Designing a nanobody against a Rhizobium prophage antirepressor-like protein

How can a binder cover exposed hydrocarbon without stranding the polar groups beside it? That is the problem posed by this site on a prophage antirepressor-like protein from Rhizobium, where helices bearing leucine, isoleucine and alanine lie next to hydroxyls, charges and open backbone.

The target sequence, which may be one domain of the protein: MNFPRINTMTTEMHTGDVQRLRFVVLNGSAAYFLAKDVGSLIGLRADDDGDYRSVLEQFGISFFDAVVSDQSGPIGSHALITEQDYKRLIAEAIKRLAVA

The starting nanobody: QVKLEESGGGLVQAGRSLRLSCAASEHTSGIIFIGWFRQAPGKERESVAVIEMKFGDISYADSVKGRFTISRDNAKKTLYLQMNSLKPEDTAVYYCAAHQSGLGMRASWGQGTQVTVSS

The two are predicted to dock like this:
Amino acid sequence: MNFPRINTMTTEMHTGDVQRLRFVVLNGSAAYFLAKDVGSLIGLRADDDGDYRSVLEQFGISFFDAVVSDQSGPIGSHALITEQDYKRLIAEAIKRLAVA
Amino acid sequence: QVKLEESGGGLVQAGRSLRLSCAASEHTSGIIFIGWFRQAPGKERESVAVIEMKFGDISYADSVKGRFTISRDNAKKTLYLQMNSLKPEDTAVYYCAAHQSGLGMRASWGQGTQVTVSS
């Protein structure tokens, strides 16, 4: 069985550190980002197991789980979010930070 | 943390234009989003115009769409807000703010610049 293959979007970060945002392409066209990479990037707090599902739910973000793969084969089940969900998460973060 | 300094505020007549500037210095790396926020007397602070840096998407508050334009000059590390067709309800302190990776759910804020729009 062929699981979706991880691709990496790299961003020019001015810290000198390369921040990665891993994604898969499903249904031949749609990009889905690994929720843990998005959560880590924006500074959300993971659960005790390093998992971001609970905090995404608190932000009202939809996700789904899928087994994904890299060059070495399957790397387990990961929560995935769409680009639209990433943008909604950013919008929510903006709202929360405005009143902080 | 990035250091932000706003300028360009003032008193203007309704219908006129004003351009705000935000100079970014020190530790400008890792910005996830940067933008303009405002707080009118007795109101909560609200976002006005924000650039998300990963995809370059820009969002505007509904009340300013079509009148305000956010832009950047990367060489000068400066963020701008062009405010056209100003209305009295645009009167507020305008803040520049940035959210950076690695700092948790916190933003760096400028000192604010007052914009007052008279009828």

All structures and binding changes described here are a computational model's predictions, not experimental observations. Residues are numbered sequentially along each chain, not by an antibody scheme. Every step makes a mutation in the best binder so far, called the reference, within one of its binding loops, CDR1, CDR2 or CDR3.

Step 1 is H99M. The binder's H99, in CDR3, hydrogen-bonds to the backbone of target I42 and rests against target I42 and L97. What happens when methionine takes its place?

Result: The variant is predicted to bind worse, so the reference stays. Methionine touches both target residues but makes no hydrogen bond, which suggests that the polar link matters.

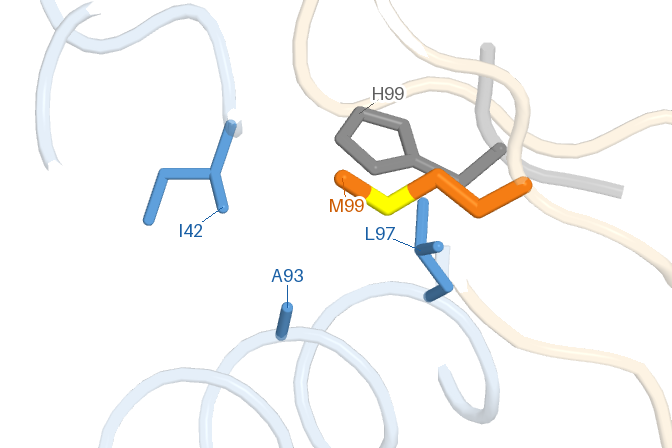
H99M beside target I42, A93 and L97, with the old side chain gray, the new one orange and target residues blue. Throughout, dashed lines are the polar contacts of just the one model drawn; the description keeps to bonds found in a majority of the models.

Step 2 is H99Y. Can tyrosine, another ring with a polar group, take over histidine's contacts with target I42 and L97?

Result: This mutation is expected to hurt and is dropped. Tyrosine keeps the hydrogen bond and packing at target I42 but loses L97, while binder I32 and W109 also lose contacts. A hydrogen bond alone seems insufficient, and the larger ring may disturb the fit.

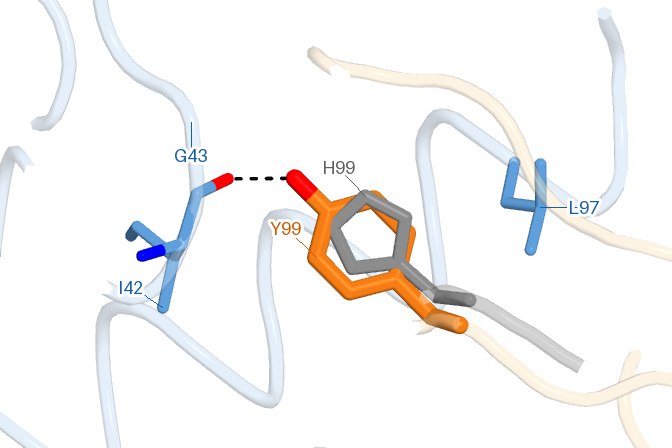
H99Y with target I42, G43 and L97.

Step 3 is G104A, at a CDR3 glycine that only grazes target I42 and G43. What does adding a methyl group do?

Result: It is predicted to be damaging, and glycine stays. Alanine merely brushes target G43. Elsewhere, binder M105 gains target L97 and binder F33 loses target A93. These contacts give no clear explanation, though the loop may need glycine's backbone freedom.

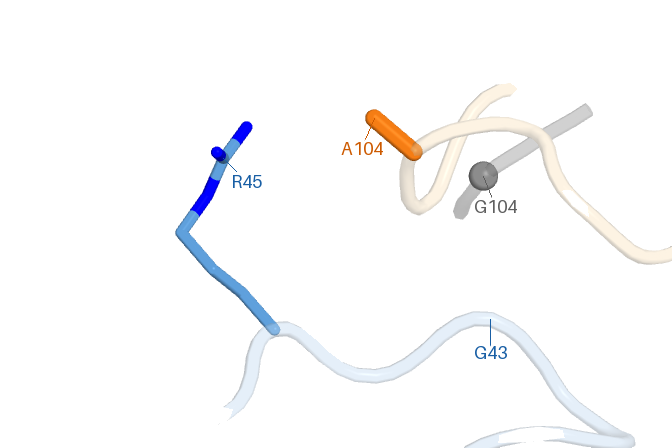
G104A near the target's G43 and R45.

Step 4 is M105V. This CDR3 methionine lies against target L44 and A93. How does a shorter, branched hydrophobe compare?

Result: Valine is predicted to bind worse and is not kept. It touches target G43, L44 and L97 but not A93, and the binder's framework residues E44 and W109 lose target V99 and A98, respectively. Methionine's reach probably helps span the target's loop and helix.

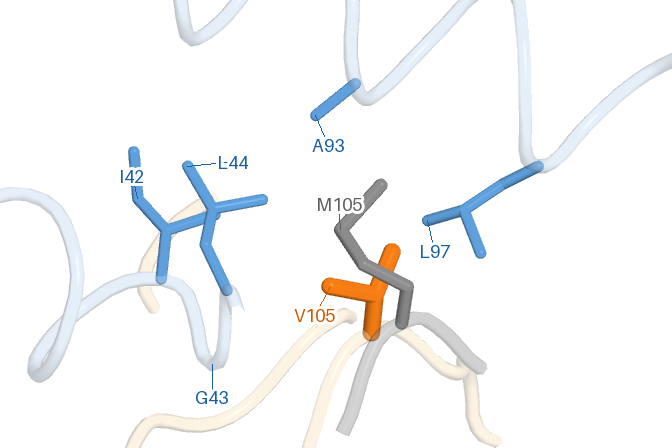
M105V among target I42, G43, L44, A93 and L97.

Step 5 is F55S. In CDR2, the ring of F55 sits against target M9, F33, E83 and Y86. Does this mixed patch suit a small polar residue?

Result: The mutation is predicted to be severely damaging and is discarded. No reliable bound arrangement emerges, so new contacts cannot be described. Removing so much nonpolar surface is the likely cause.

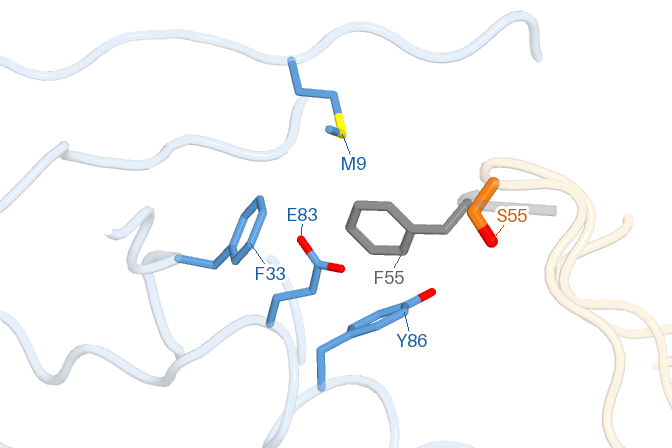
F55S, laid onto the reference's pose, with target M9, F33, E83 and Y86.

Step 6 is F55L. How does leucine fare in place of the ring that contacts target M9, F33, E83 and Y86?

Result: The variant is predicted to bind better and becomes the reference. Leucine keeps target E83 and Y86, gives up M9 and F33, and adds K87. Binder I32 loses target I42, and binder R45 loses its hydrogen bond to target A100. The position seems to need nonpolar bulk but not aromaticity, and leucine may nestle better among the hydrocarbon stems of the charged helix residues.

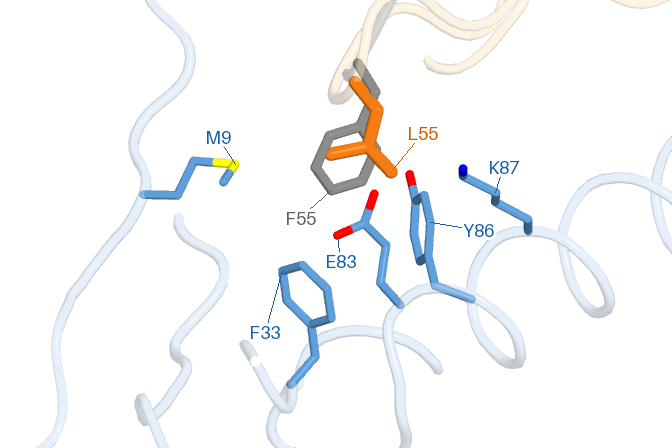
F55L with target M9, F33, E83, Y86 and K87.

Step 7 is H99R. In the new reference, H99 hydrogen-bonds to the backbone of target I42 and touches target L97. What about a long, positively charged hydrogen-bond donor here?

Result: Arginine is expected to hurt badly, and histidine remains. The model cannot place this variant with confidence. Taken with methionine and tyrosine, the outcome suggests a spot that needs a compact polar group and accommodates length or charge poorly.

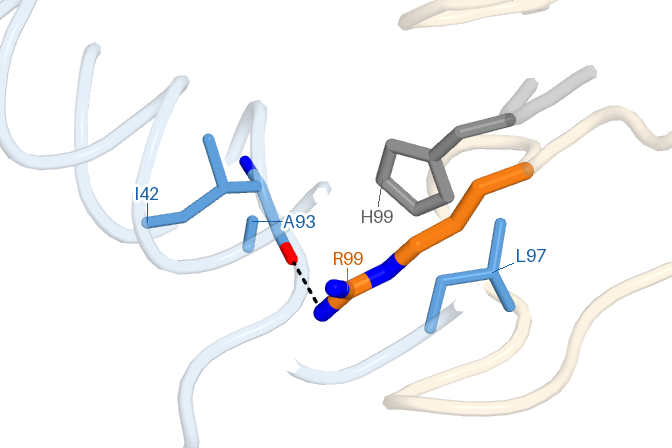
H99R beside target I42, A93 and L97.

Step 8 is A107L. This CDR3 alanine meets target L97 with just a methyl group. Does a larger hydrophobe fill space or crowd it?

Result: Leucine is predicted to be advantageous and joins F55L in the reference. It still contacts target L97, while binder F33 and H99 lose that residue and binder F33 also loses target A93. Binder K54 gains target Y86, and binder M105 gains target F59. Leucine plausibly covers L97 more fully, though the surrounding shifts may contribute.

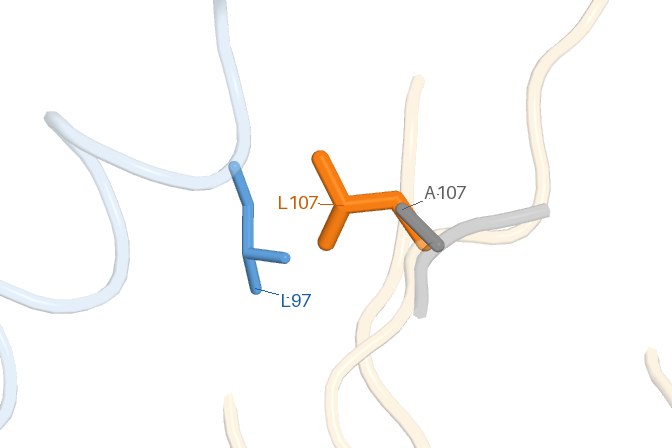
A107L next to target L97.

Step 9 is H27Y, at a CDR1 histidine with no lasting contact with the target. Does a longer aromatic side chain make a difference?

Result: It is predicted to be tolerated, with binding about the same, and the reference is unchanged. Tyrosine reaches target H14, while binder K54 loses target Y86. An added contact at the rim need not bring a net gain.

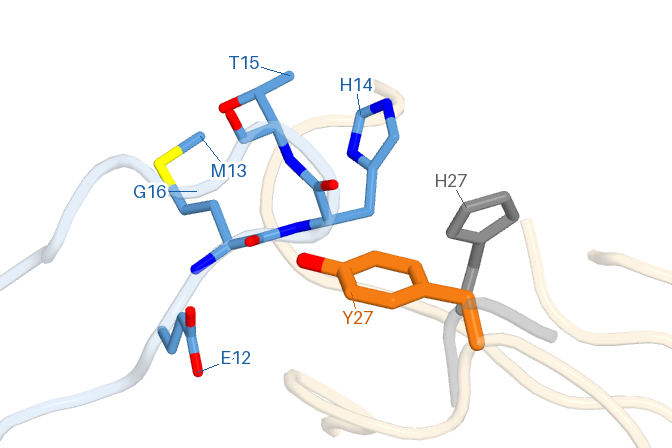
H27Y alongside target E12, M13, H14, T15 and G16.

Step 10 is K54S. This CDR2 lysine hydrogen-bonds to target T11 and leans on target Y86. Can serine's hydroxyl do the same job?

Result: Serine is predicted to bind worse, so lysine stays. The new residue only skims target M9, T11, L21, L41 and Y86. It is probably too short to supply either the hydrogen bond or the packing.

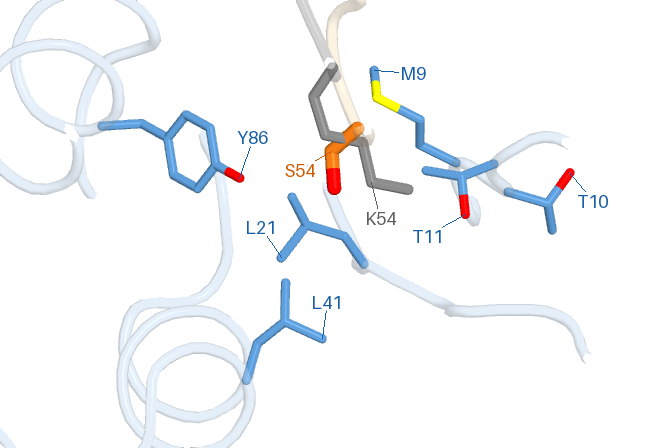
K54S with target M9, T10, T11, L21, L41 and Y86.

Step 11 is F33Y. The binder's F33, in CDR1, presses against target I94. What follows from adding a hydroxyl to its ring?

Result: The mutation is predicted to be highly damaging and is rejected. With no dependable model of the bound variant, the reason is uncertain. The ring faces a nonpolar stretch of helix, where a hydroxyl may find neither room nor a partner to replace the water it sheds.

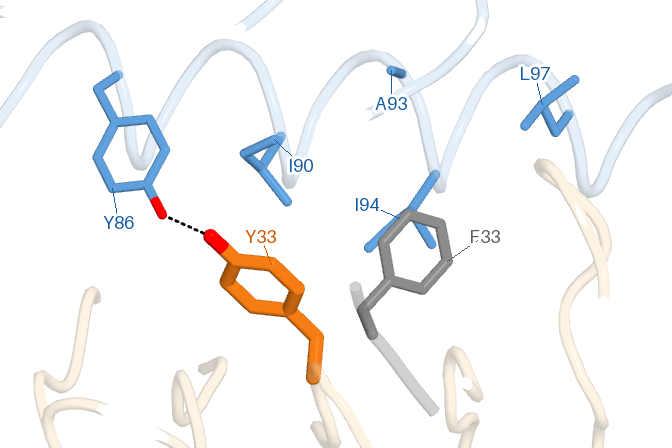
F33Y with target Y86, I90, A93, I94 and L97.

Step 12 is G104R. The glycine still lightly touches target I42 and G43. Can a long, charged side chain find a partner from here?

Result: Worse binding is predicted, and the reference holds. Arginine only grazes target G43. Binder K54 loses target Y86, and binder S101 loses its hydrogen bond to the backbone of target L41. Since both alanine and arginine fall short, adding a side chain may itself distort this loop.

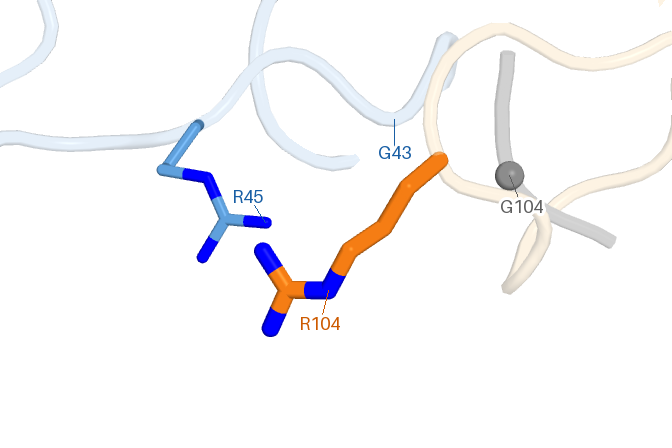
G104R near the target's G43 and R45.

Step 13 is L107Q. Leucine here rests on target L97. Is a polar side chain of similar size equivalent?

Result: Glutamine is expected to hurt, so leucine is retained. The contact with target L97 persists and binder F33 and F37 gain helix contacts, but binder E44 and K54 lose packing and S101 loses its backbone partner. An amide is probably a poorer match than hydrocarbon for the target's leucine.

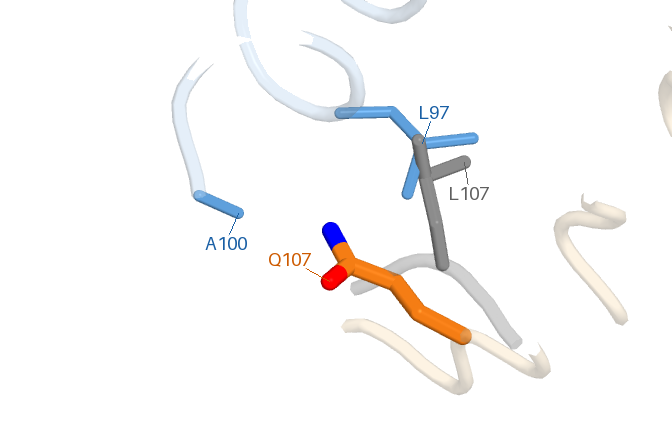
L107Q beside target L97 and A100.

Step 14 is S101T. This CDR3 serine hydrogen-bonds to target Q19 and to the backbone of target L41, and also lies against L41. What does an extra methyl group change?

Result: Threonine is expected to help and enters the reference alongside F55L and A107L. It preserves both interactions with target L41 and trades the hydrogen bond to Q19 for packing. Binder K54 and M105 lose target Y86 and F59, respectively. The branched side chain may fill a small gap or steady the loop.

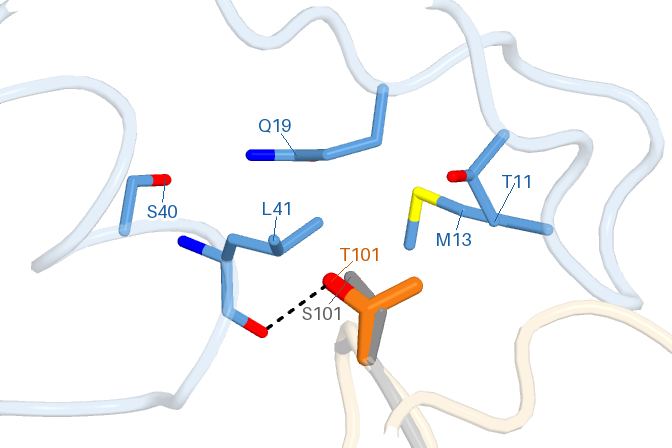
S101T with target T11, M13, Q19, S40 and L41.

Step 15 is L55H. The leucine sits among target E83, Y86 and K87, all with polar ends. How does a polar ring do in that company?

Result: Histidine is predicted to be damaging, and leucine stays. Histidine keeps those neighbors and hydrogen-bonds to target E83, and some contacts return elsewhere. However, binder K54 loses its hydrogen bonds to target T10 and T11, and binder E52 loses packing against target Y86. The new bond may not repay these losses and the cost of burying a polar ring.

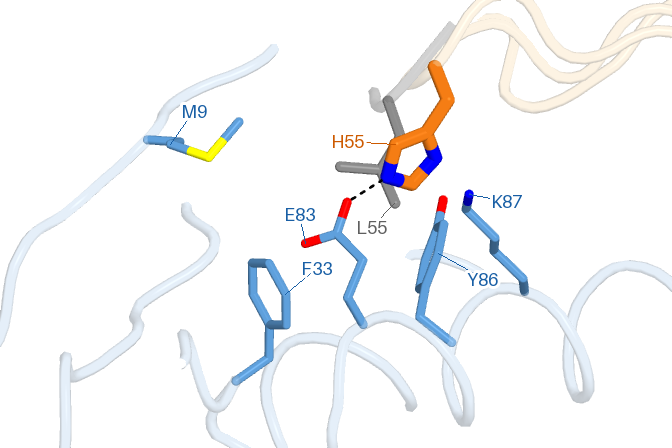
L55H with target M9, F33, E83, Y86 and K87.

Step 16 is K54G. The lysine now lies along target M9 and L21 and hydrogen-bonds to target T11 and the backbone of T10. What happens with no side chain at all?

Result: The variant is predicted to bind far worse and is set aside. Glycine makes only glancing contact with target M9, T11 and Y86. Binder G30 and L103 lose target E12 and H14, respectively, while new contacts form with target D17 and M13. As with serine, the likely lesson is that lysine's long stem and polar tip secure this target strand.

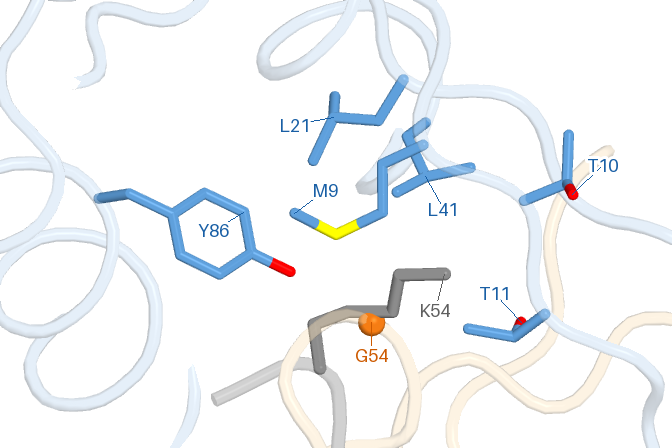
K54G with target M9, T10, T11, L21, L41 and Y86.

Step 17 is R106I, at a CDR3 arginine that hardly reaches target L97. Does a hydrophobic replacement engage it?

Result: Isoleucine is predicted to be tolerated, with no clear change, so the reference stands. It too only brushes target L97, although binder M105 regains target F59. This position appears to contribute little directly.

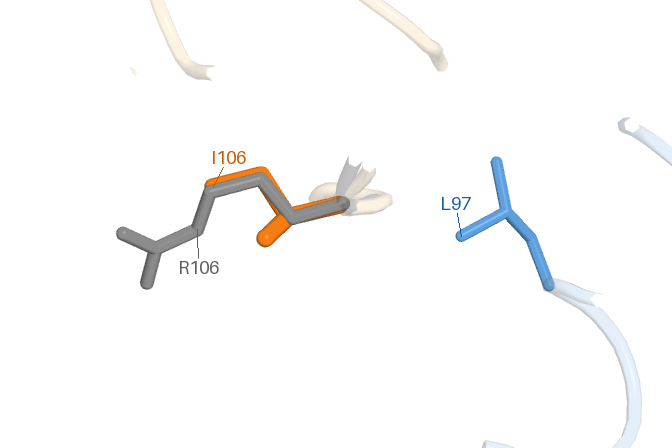
R106I next to target L97.

The best design overall is F55L+A107L+S101T. It is predicted to bind far better than the starting nanobody, and its interface is modelled with confidence.

Its sequence: QVKLEESGGGLVQAGRSLRLSCAASEHTSGIIFIGWFRQAPGKERESVAVIEMKLGDISYADSVKGRFTISRDNAKKTLYLQMNSLKPEDTAVYYCAAHQTGLGMRLSWGQGTQVTVSS

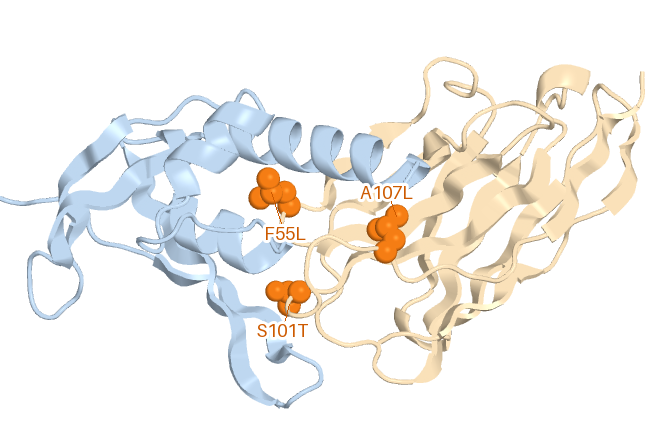
The whole final complex, with the target pale blue, the binder pale orange and the side chains that differ from the start as orange spheres.

What, then, does this target want from a binder? The predictions favor nonpolar cover for the target helix running from E83 to V99. Leucine at binder position 55 meets target E83, Y86 and K87, phenylalanine at 33 meets target I90 and I94, and leucine at 107 covers target L97. A long, flexible methionine at 105 bridges that helix and target L44. The binder's F37, E44, R45, V50, E52, D57 and W109 also contact the helix, though no step tests them.

Around this core, the predictions favor polar side chains of well-matched length: lysine at 54 for target T10 and T11, histidine at 99 for the backbone of target I42, and threonine at 101 for target Q19 and L41. Glycine is preferred at 104, while 27 and 106 appear more permissive. The changes to avoid are shortening 54 or 105, putting polar groups at 33, 55 or 107, and placing longer or bulkier residues at 99, even when a replacement offers a hydrogen bond of its own.